User: What is the target, and where does the binder sit? The sequences are these.

Target: MKLAVLGAPLRHTRSPDLHHAGLAALGLAAESRAIPTTLDELPGRLAALAAEGVRGVNLTHPLKAAVIPHLARVADGARRARSVNTVGLEPEGWWGETTDGAGFLDLLRSLGRNAAGARVVLLGAGGAARSLALALAESGAETIAVSARDPERSRREWSGVPGAVHVGWRSAAERGALAAATLIVNATPLDHGAAPLDRLPGGALVVDLVYGTGPTPWVLEARAAGLEAWDGLGLLVFQARRSLMLWTGVEVPVEPLARAVGWPR

Starting nanobody: QVQLVESGGGLVQAGGSLRLSCAASGILISGNHMAWYRQDPGKQRALVARILRFDTTFYDDSVKGRFTISRDNAKNTVHLQMNSLKPEDTAVYYCNARNPILELDYWGQGTQVTVSS

Backbone model:
Amino acid sequence: MKLAVLGAPLRHTRSPDLHHAGLAALGLAAESRAIPTTLDELPGRLAALAAEGVRGVNLTHPLKAAVIPHLARVADGARRARSVNTVGLEPEGWWGETTDGAGFLDLLRSLGRNAAGARVVLLGAGGAARSLALALAESGAETIAVSARDPERSRREWSGVPGAVHVGWRSAAERGALAAATLIVNATPLDHGAAPLDRLPGGALVVDLVYGTGPTPWVLEARAAGLEAWDGLGLLVFQARRSLMLWTGVEVPVEPLARAVGWPR
Amino acid sequence: QVQLVESGGGLVQAGGSLRLSCAASGILISGNHMAWYRQDPGKQRALVARILRFDTTFYDDSVKGRFTISRDNAKNTVHLQMNSLKPEDTAVYYCNARNPILELDYWGQGTQVTVSS
Repeated sequence: MKLAVLGAPLRHTRSPDLHHAGLAALGLAAESRAIPTTLDELPGRLAALAAEGVRGVNLTHPLKAAVIPHLARVADGARRARSVNTVGLEPEGWWGETTDGAGFLDLLRSLGRNAAGARVVLLGAGGAARSLALALAESGAETIAVSARDPERSRREWSGVPGAVHVGWRSAAERGALAAATLIVNATPLDHGAAPLDRLPGGALVVDLVYGTGPTPWVLEARAAGLEAWDGLGLLVFQARRSLMLWTGVEVPVEPLARAVGWPR
Repeated sequence: QVQLVESGGGLVQAGGSLRLSCAASGILISGNHMAWYRQDPGKQRALVARILRFDTTFYDDSVKGRFTISRDNAKNTVHLQMNSLKPEDTAVYYCNARNPILELDYWGQGTQVTVSS
């Protein structure tokens, strides 16, 4: 099976490693390439990949919303989130879905955490945050606060994801939400200083969607402060597993994927 | 291990209704095209209804307006609601899953539907 990962930047992506590990666990031959792709290149890139026999593609920033007009079909959750991280090729053309929300719920479950009753703060308002908010709301989160530099713009962009309260970055409303939070997620590209750690409740879970060669500085700081904290490698494993399941139509075991990238850490 | 298990068949009077269910394990119905086929004695299996990844449906002309295919991705189940049943609907009904990317088919063991006059 030929797969690809598109986005910009892609210098440090581990998604091809996850694709190879998942297909190998199913006894399938694998080829997966990370291909830097701009917004302008996106439709031509998808056409070229189809001609090369690529049948599945993961999408990263900045492509998750921009791909939607080029798809023959889009899953309802991905349309409402305005975010597609997974596309597959069928005779009618490319279809699109998002596995970020379902992957995040799988991550929480693997950590012994429950979305039901959670008081959530999402730092950043992009496609991953929209997908997470939709999944968390549908799973019974008590509150969801979304922090953005322009909360009026984020509210307009989130019309398909109702029920979130949009607050200003570093505002009094953000501080109030953090003080009551049970789950804090960094969905921005910042690997440090995403939120002050000194006002988080004891027992809060901190998740950074950023990952690098090791745990991010923000995760290490949260751990030093006595909080359970995980970097973005966790979501990467579980969202890739969900994408592989969409393409293959069969259950994919977590352990080979986790081993391939050194999760947990 | 892939397994499709049909249930809900049985004997029913003409004009009656049945609801067939297909429970899937080892595969995900969300990642496959799902269908119901029927088989008459001595004949090949014939498509009755299909549901694609995004709920596009297809029905054989003989069942349009009477049968409804549906799925529940959360429970990993597919259903066939069979209304206004006729004696000619009598057959063994099979659940099918097809992965359109891998071109693999999976079959259940079948459930008998018998419609009496």

Advisor: The target is a protein from Candidatus Eisenbacteria containing a shikimate dehydrogenase substrate-binding domain. The site spans a helix near its C-terminus and neighbouring strands and loops. All structures and binding outcomes here are computed, not measured. Numbering is sequential along each chain, not by an antibody scheme.

User: What does Leu102→Asn do in the binder's CDR3?

Advisor: It is predicted to diminish binding sharply. Leu102 rests against target Met1, Leu28 and Thr248, whereas Asn only grazes Thr248. Binder Asn99 also loses its hydrogen bond to the target's Trp247 backbone. A shorter, polar side chain probably suits this greasy patch poorly.

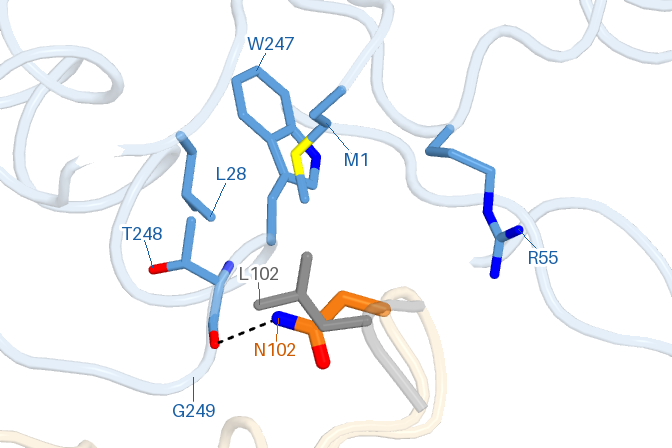
Leu102→Asn near target Met1, Leu28 and Thr248, with the old side chain gray, the new orange and target residues blue. In every panel, a dashed line is a polar contact in that particular model; only those that persist from model to model count as bonds in the text.

User: And Leu102→Met?

Advisor: This is predicted to be neutral. Met, flexible and nonpolar, covers the same target residues as Leu. The working design keeps Leu102.

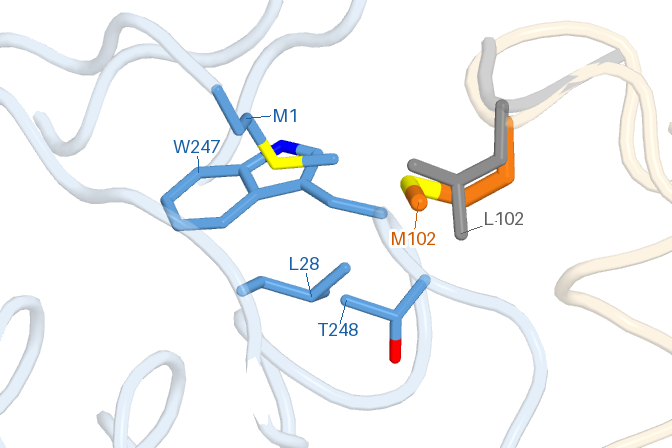
Leu102→Met beside target Met1, Leu28 and Thr248.

User: How does Pro100→Tyr fare, also in CDR3?

Advisor: It is a predicted gain and enters the working design. Pro lies against target Glu90, while Tyr reaches Pro91, plausibly a good partner for an aromatic ring. Binder Leu28 adds packing on target Gly249 and Val250, and binder His33 on Glu90, although binder Phe54 loses its backbone hydrogen bond to target Arg73. The benefit may therefore be spread across the interface.

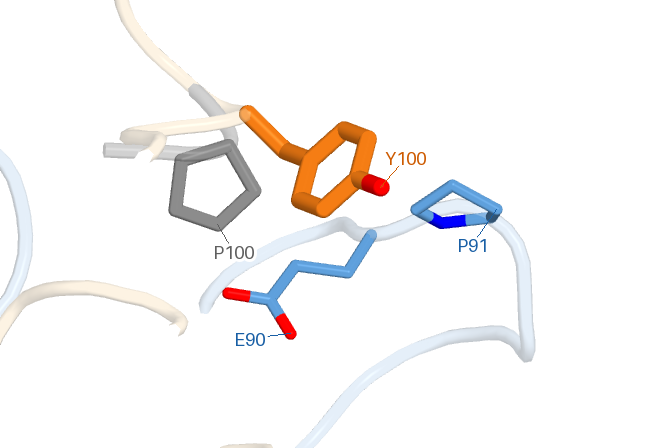
Pro100→Tyr with target Glu90 and Pro91.

User: What about Phe54→Ala in CDR2?

Advisor: The calculation disfavors it. Phe spreads over target Arg73, Val74, Ala75 and Trp95, and Ala holds no lasting contact. Binder Leu52 now leans on Arg73, apparently too little compensation in this setting. Phe54 stays.

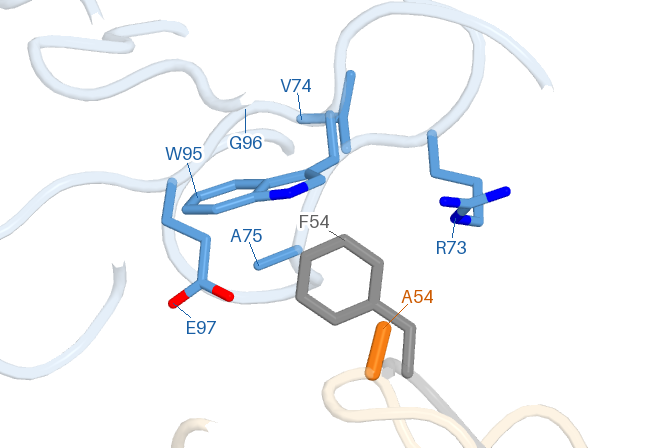
Phe54→Ala facing target Arg73, Val74, Ala75 and Trp95.

User: And His33→Asn in CDR1?

Advisor: That is predicted to be beneficial, and it is carried forward. Asn keeps the hydrogen bond to target Glu90 but gives up the packing against it, which binder Tyr100 takes over. The smaller amide may leave room for the tyrosine.

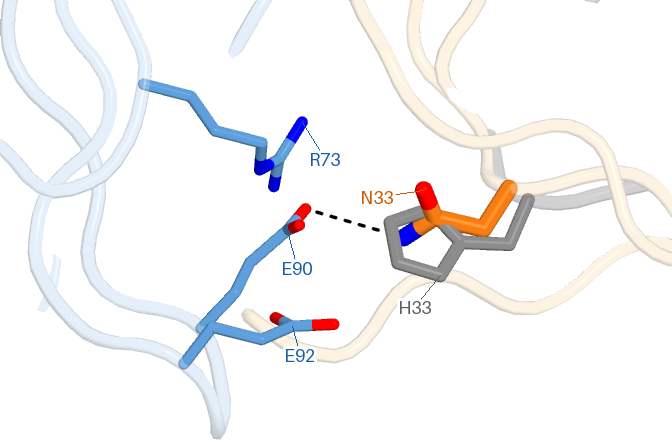
His33→Asn near target Arg73, Glu90 and Glu92.

User: What comes of Leu52→Tyr in CDR2?

Advisor: Predicted binding is essentially unchanged. Either side chain lies against target Arg73, and with Tyr the backbone hydrogen bond from binder Arg53 to that residue disappears. The ring brings no evident advantage, so Leu52 remains.

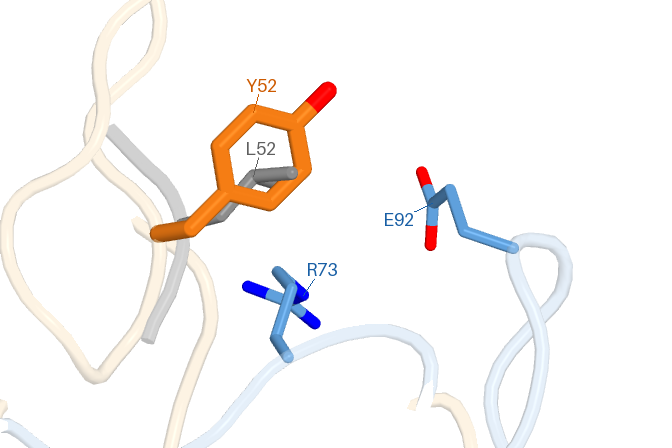
Leu52→Tyr beside target Arg73 and Glu92.

User: Next door, what does Arg53→Val do?

Advisor: It gives a large predicted loss and is dropped. Arg forms a salt bridge with target Glu90, packs on Trp95 and hydrogen-bonds to the Leu246 backbone, while its own backbone bonds to Arg73. Val sustains none of this here, which may leave CDR2 poorly anchored.

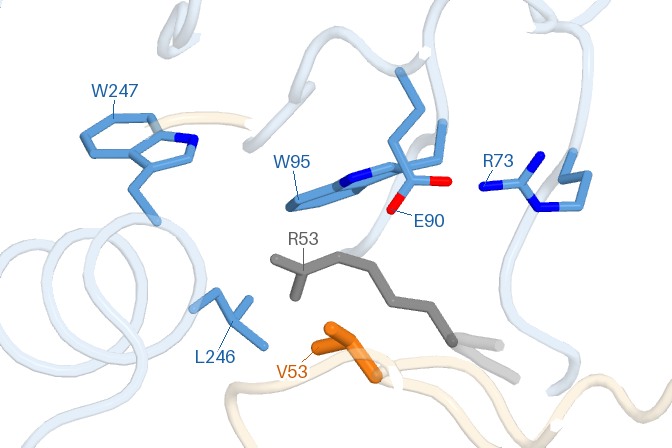
Arg53→Val among target Arg73, Glu90, Trp95 and Leu246.

User: How about Tyr100→Ser?

Advisor: This is predicted to be deleterious. Tyr packs against target Glu90 and Pro91, but Ser only brushes them and Leu89. Binder Thr56 gains a hydrogen bond to target Arg73 as binder Arg53 loses its own. The ring's broad surface seems to matter, and Tyr100 is retained.

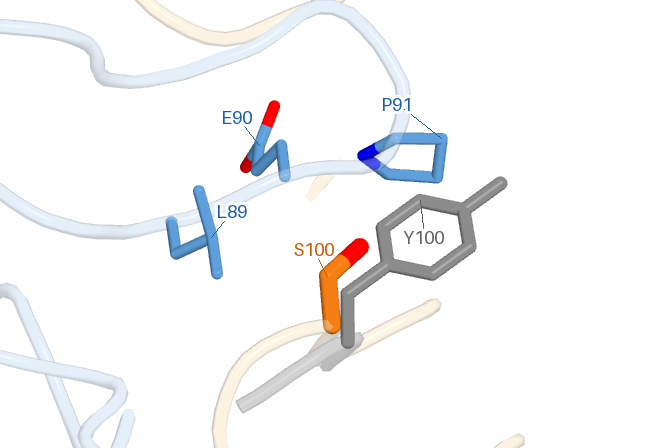
Tyr100→Ser by target Leu89, Glu90 and Pro91.

User: And Leu102→Tyr?

Advisor: The calculation strongly disfavors it, so Leu102 stays. Tyr still meets target Met1, Leu28 and Thr248, so the contacts do not explain the result. Its rigid bulk or its hydroxyl may fit badly where Leu and Met are comfortable.

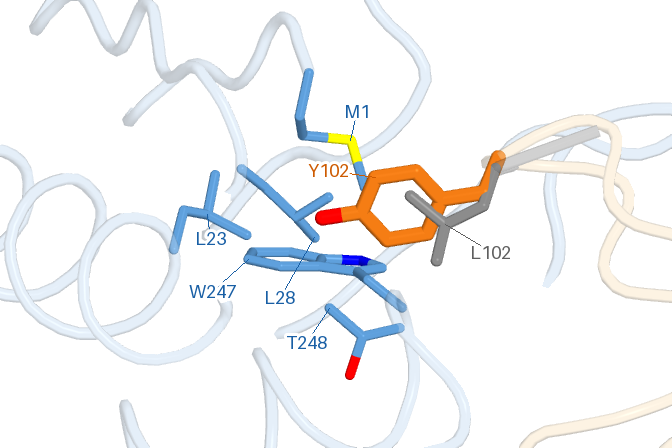
Leu102→Tyr near target Met1, Leu23, Leu28 and Thr248.

User: What happens with Ser30→Asn in CDR1?

Advisor: It is predicted to be neutral and is not adopted. Both small polar residues merely skim target Leu246, offering little to its hydrophobic side chain.

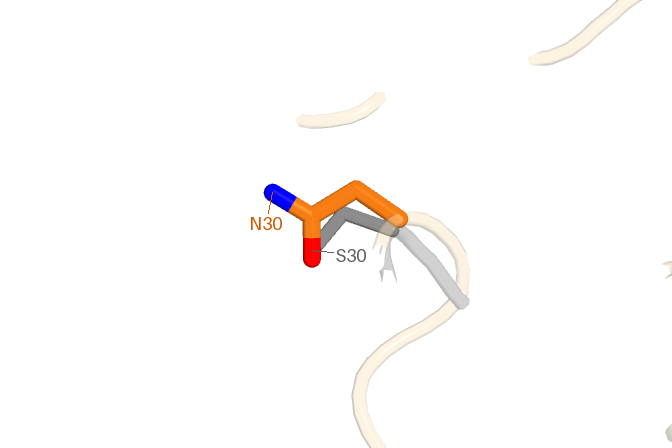
Ser30→Asn, with no target residue close enough to be drawn.

User: And Arg53→Ile?

Advisor: There is no clear predicted gain or loss, and the working design keeps Arg53. Ile gives up the bonds to target Glu90 and Leu246 but preserves the Trp95 packing and the backbone bond to Arg73. Binder Leu28 gains contact with target Glu251, while binder Phe54 leaves Arg73 and Val74. The salt bridge thus looks dispensable, and Val alone may suffer more from losing Trp95 and Arg73.

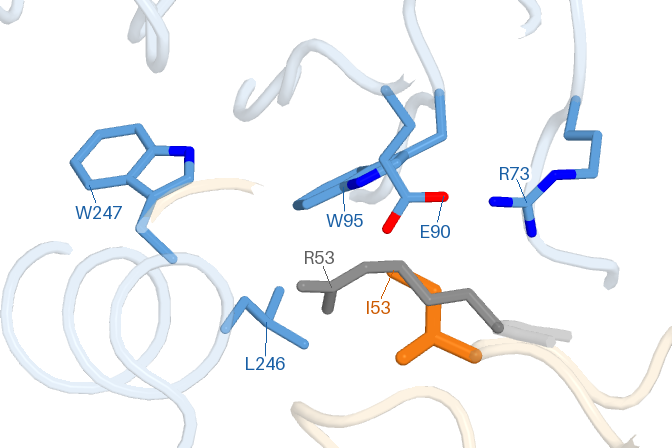
Arg53→Ile among target Arg73, Glu90, Trp95 and Leu246.

User: What about Ser30→Leu + Leu52→Tyr + Arg53→Val together?

Advisor: The combination is predicted to diminish binding and is set aside. Leu30 now packs on target Leu246, Tyr52 stays on Arg73, and binder Thr56 settles against Arg73 too. Val53, however, lacks the backbone bond and only grazes target Glu90, Trp95 and Leu246. That echoes Val alone, though this trial cannot separate the changes.

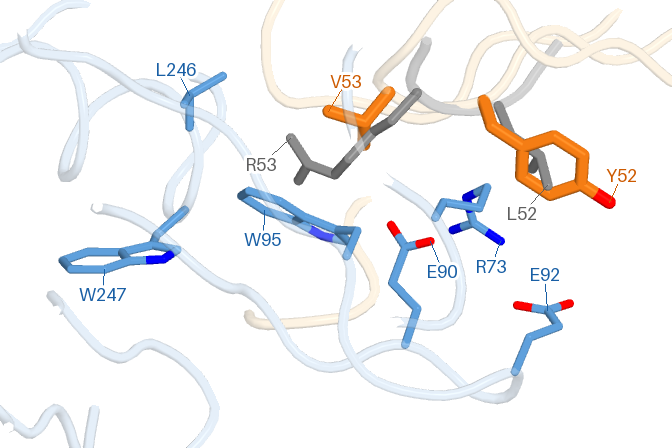
Arg53→Val and Leu52→Tyr near target Arg73, Glu90 and Trp95.

User: And Ser30→Leu + Arg53→Val + Phe54→Ala?

Advisor: This set is predicted to boost binding and becomes the working design. Leu30 lies on target Met245 and Leu246, and binder Leu28 reaches Glu251. Ala54 keeps only target Ala75 from Phe's broad footprint. Val53 lacks Arg's bonds to Glu90 and Leu246, yet now retains the Trp95 packing and the backbone bond to Arg73.

Val53 and Ala54 are each a predicted loss alone, so context matters. Perhaps removing the ring lets Val settle closer while Leu30 adds hydrophobic contact, but no single change can be credited.

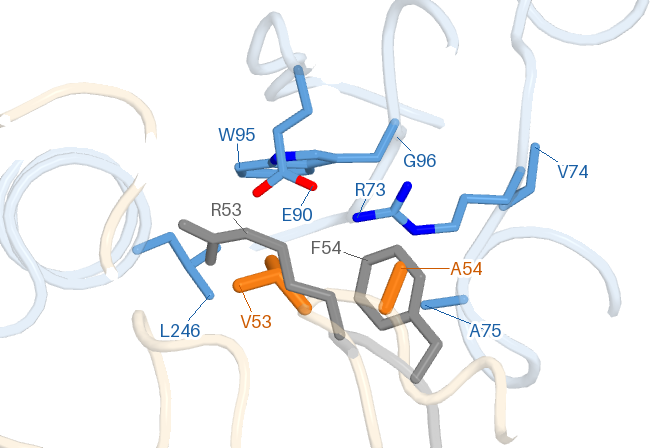
Phe54→Ala and Arg53→Val against target Arg73, Ala75 and Trp95.

User: How does Val53→Trp + Ala54→Trp + Ile101→Lys fare?

Advisor: It is a large predicted loss and is not kept. No reliable binding arrangement emerges, so the new contacts are unknown. The tryptophans might crowd target Trp95 and Ala75. Lys also puts a positive charge where CDR3's Ile101 packs on target Met1, Trp247 and the positive Arg55. Any of these could contribute.

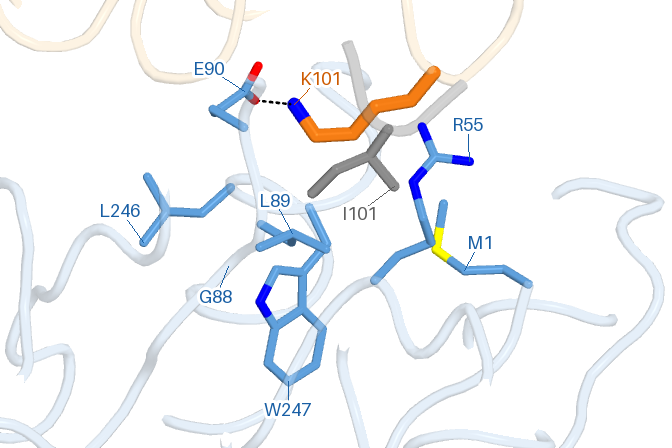
Ile101→Lys near target Met1, Arg55 and Trp247.

User: What about Ile27→Phe + Asn32→Asp + Ala54→Glu?

Advisor: These are predicted to be strongly deleterious together, and the working design stands. The model cannot place this variant with confidence. In CDR1, Ile27 lightly touches target Gly249 and Val250, and Asn32 hydrogen-bonds to the Gly249 backbone. Asp could not donate such a bond, Phe adds bulk, and Glu brings charge toward nonpolar target Ala75, but the cause is unresolved.

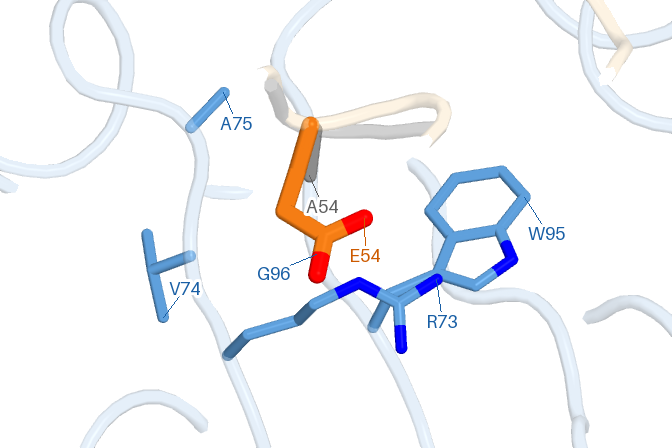
Ala54→Glu near target Arg73, Ala75 and Trp95, with the variant laid onto the earlier design's pose.

User: Which design comes out best overall?

Advisor: The one carrying Ser30→Leu + His33→Asn + Arg53→Val + Phe54→Ala + Pro100→Tyr. It shows a large predicted gain over the start, with a confidently modelled interface.

Final nanobody: QVQLVESGGGLVQAGGSLRLSCAASGILILGNNMAWYRQDPGKQRALVARILVADTTFYDDSVKGRFTISRDNAKNTVHLQMNSLKPEDTAVYYCNARNYILELDYWGQGTQVTVSS

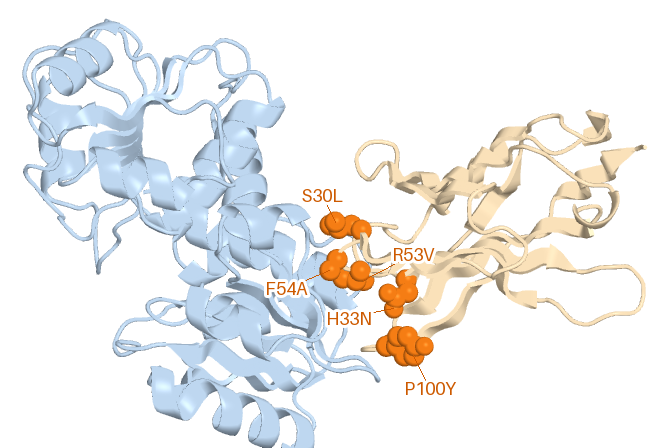
The final complex, with the target pale blue, the binder pale orange and side chains that differ from the start as orange spheres.

User: So what does this target want from a binder?

Advisor: The predictions favor hydrophobic packing supported by hydrogen bonds, mostly to the target's backbone. In CDR3, they favor Leu or Met at 102 against target Met1, Leu28 and Thr248, and Tyr at 100 over Glu90 and Pro91. Ile101 on target Trp247 and Asn99, bonding to the backbone of Trp247 and Thr248, persist but are never changed alone.

In CDR1, a compact hydrogen-bonding Asn33 is favored opposite target Glu90. Binder Leu28 and Leu30 cover the region around target Met245, while Leu28 and Asn32 bond to the Gly249 backbone, though their individual worth is untested.

In CDR2, position 53 appears to need packing on target Trp95, usually with a backbone bond to Arg73. Arg or Ile serves beside Phe54, whereas Val is favored only together with Ala54 and Leu30.

The predictions disfavor Asn or Tyr at 102, Ser at 100, and shrinking 53 to Val or 54 to Ala in isolation. They also argue against the combinations that put bulk or charge at 54 alongside further bulky and charged changes.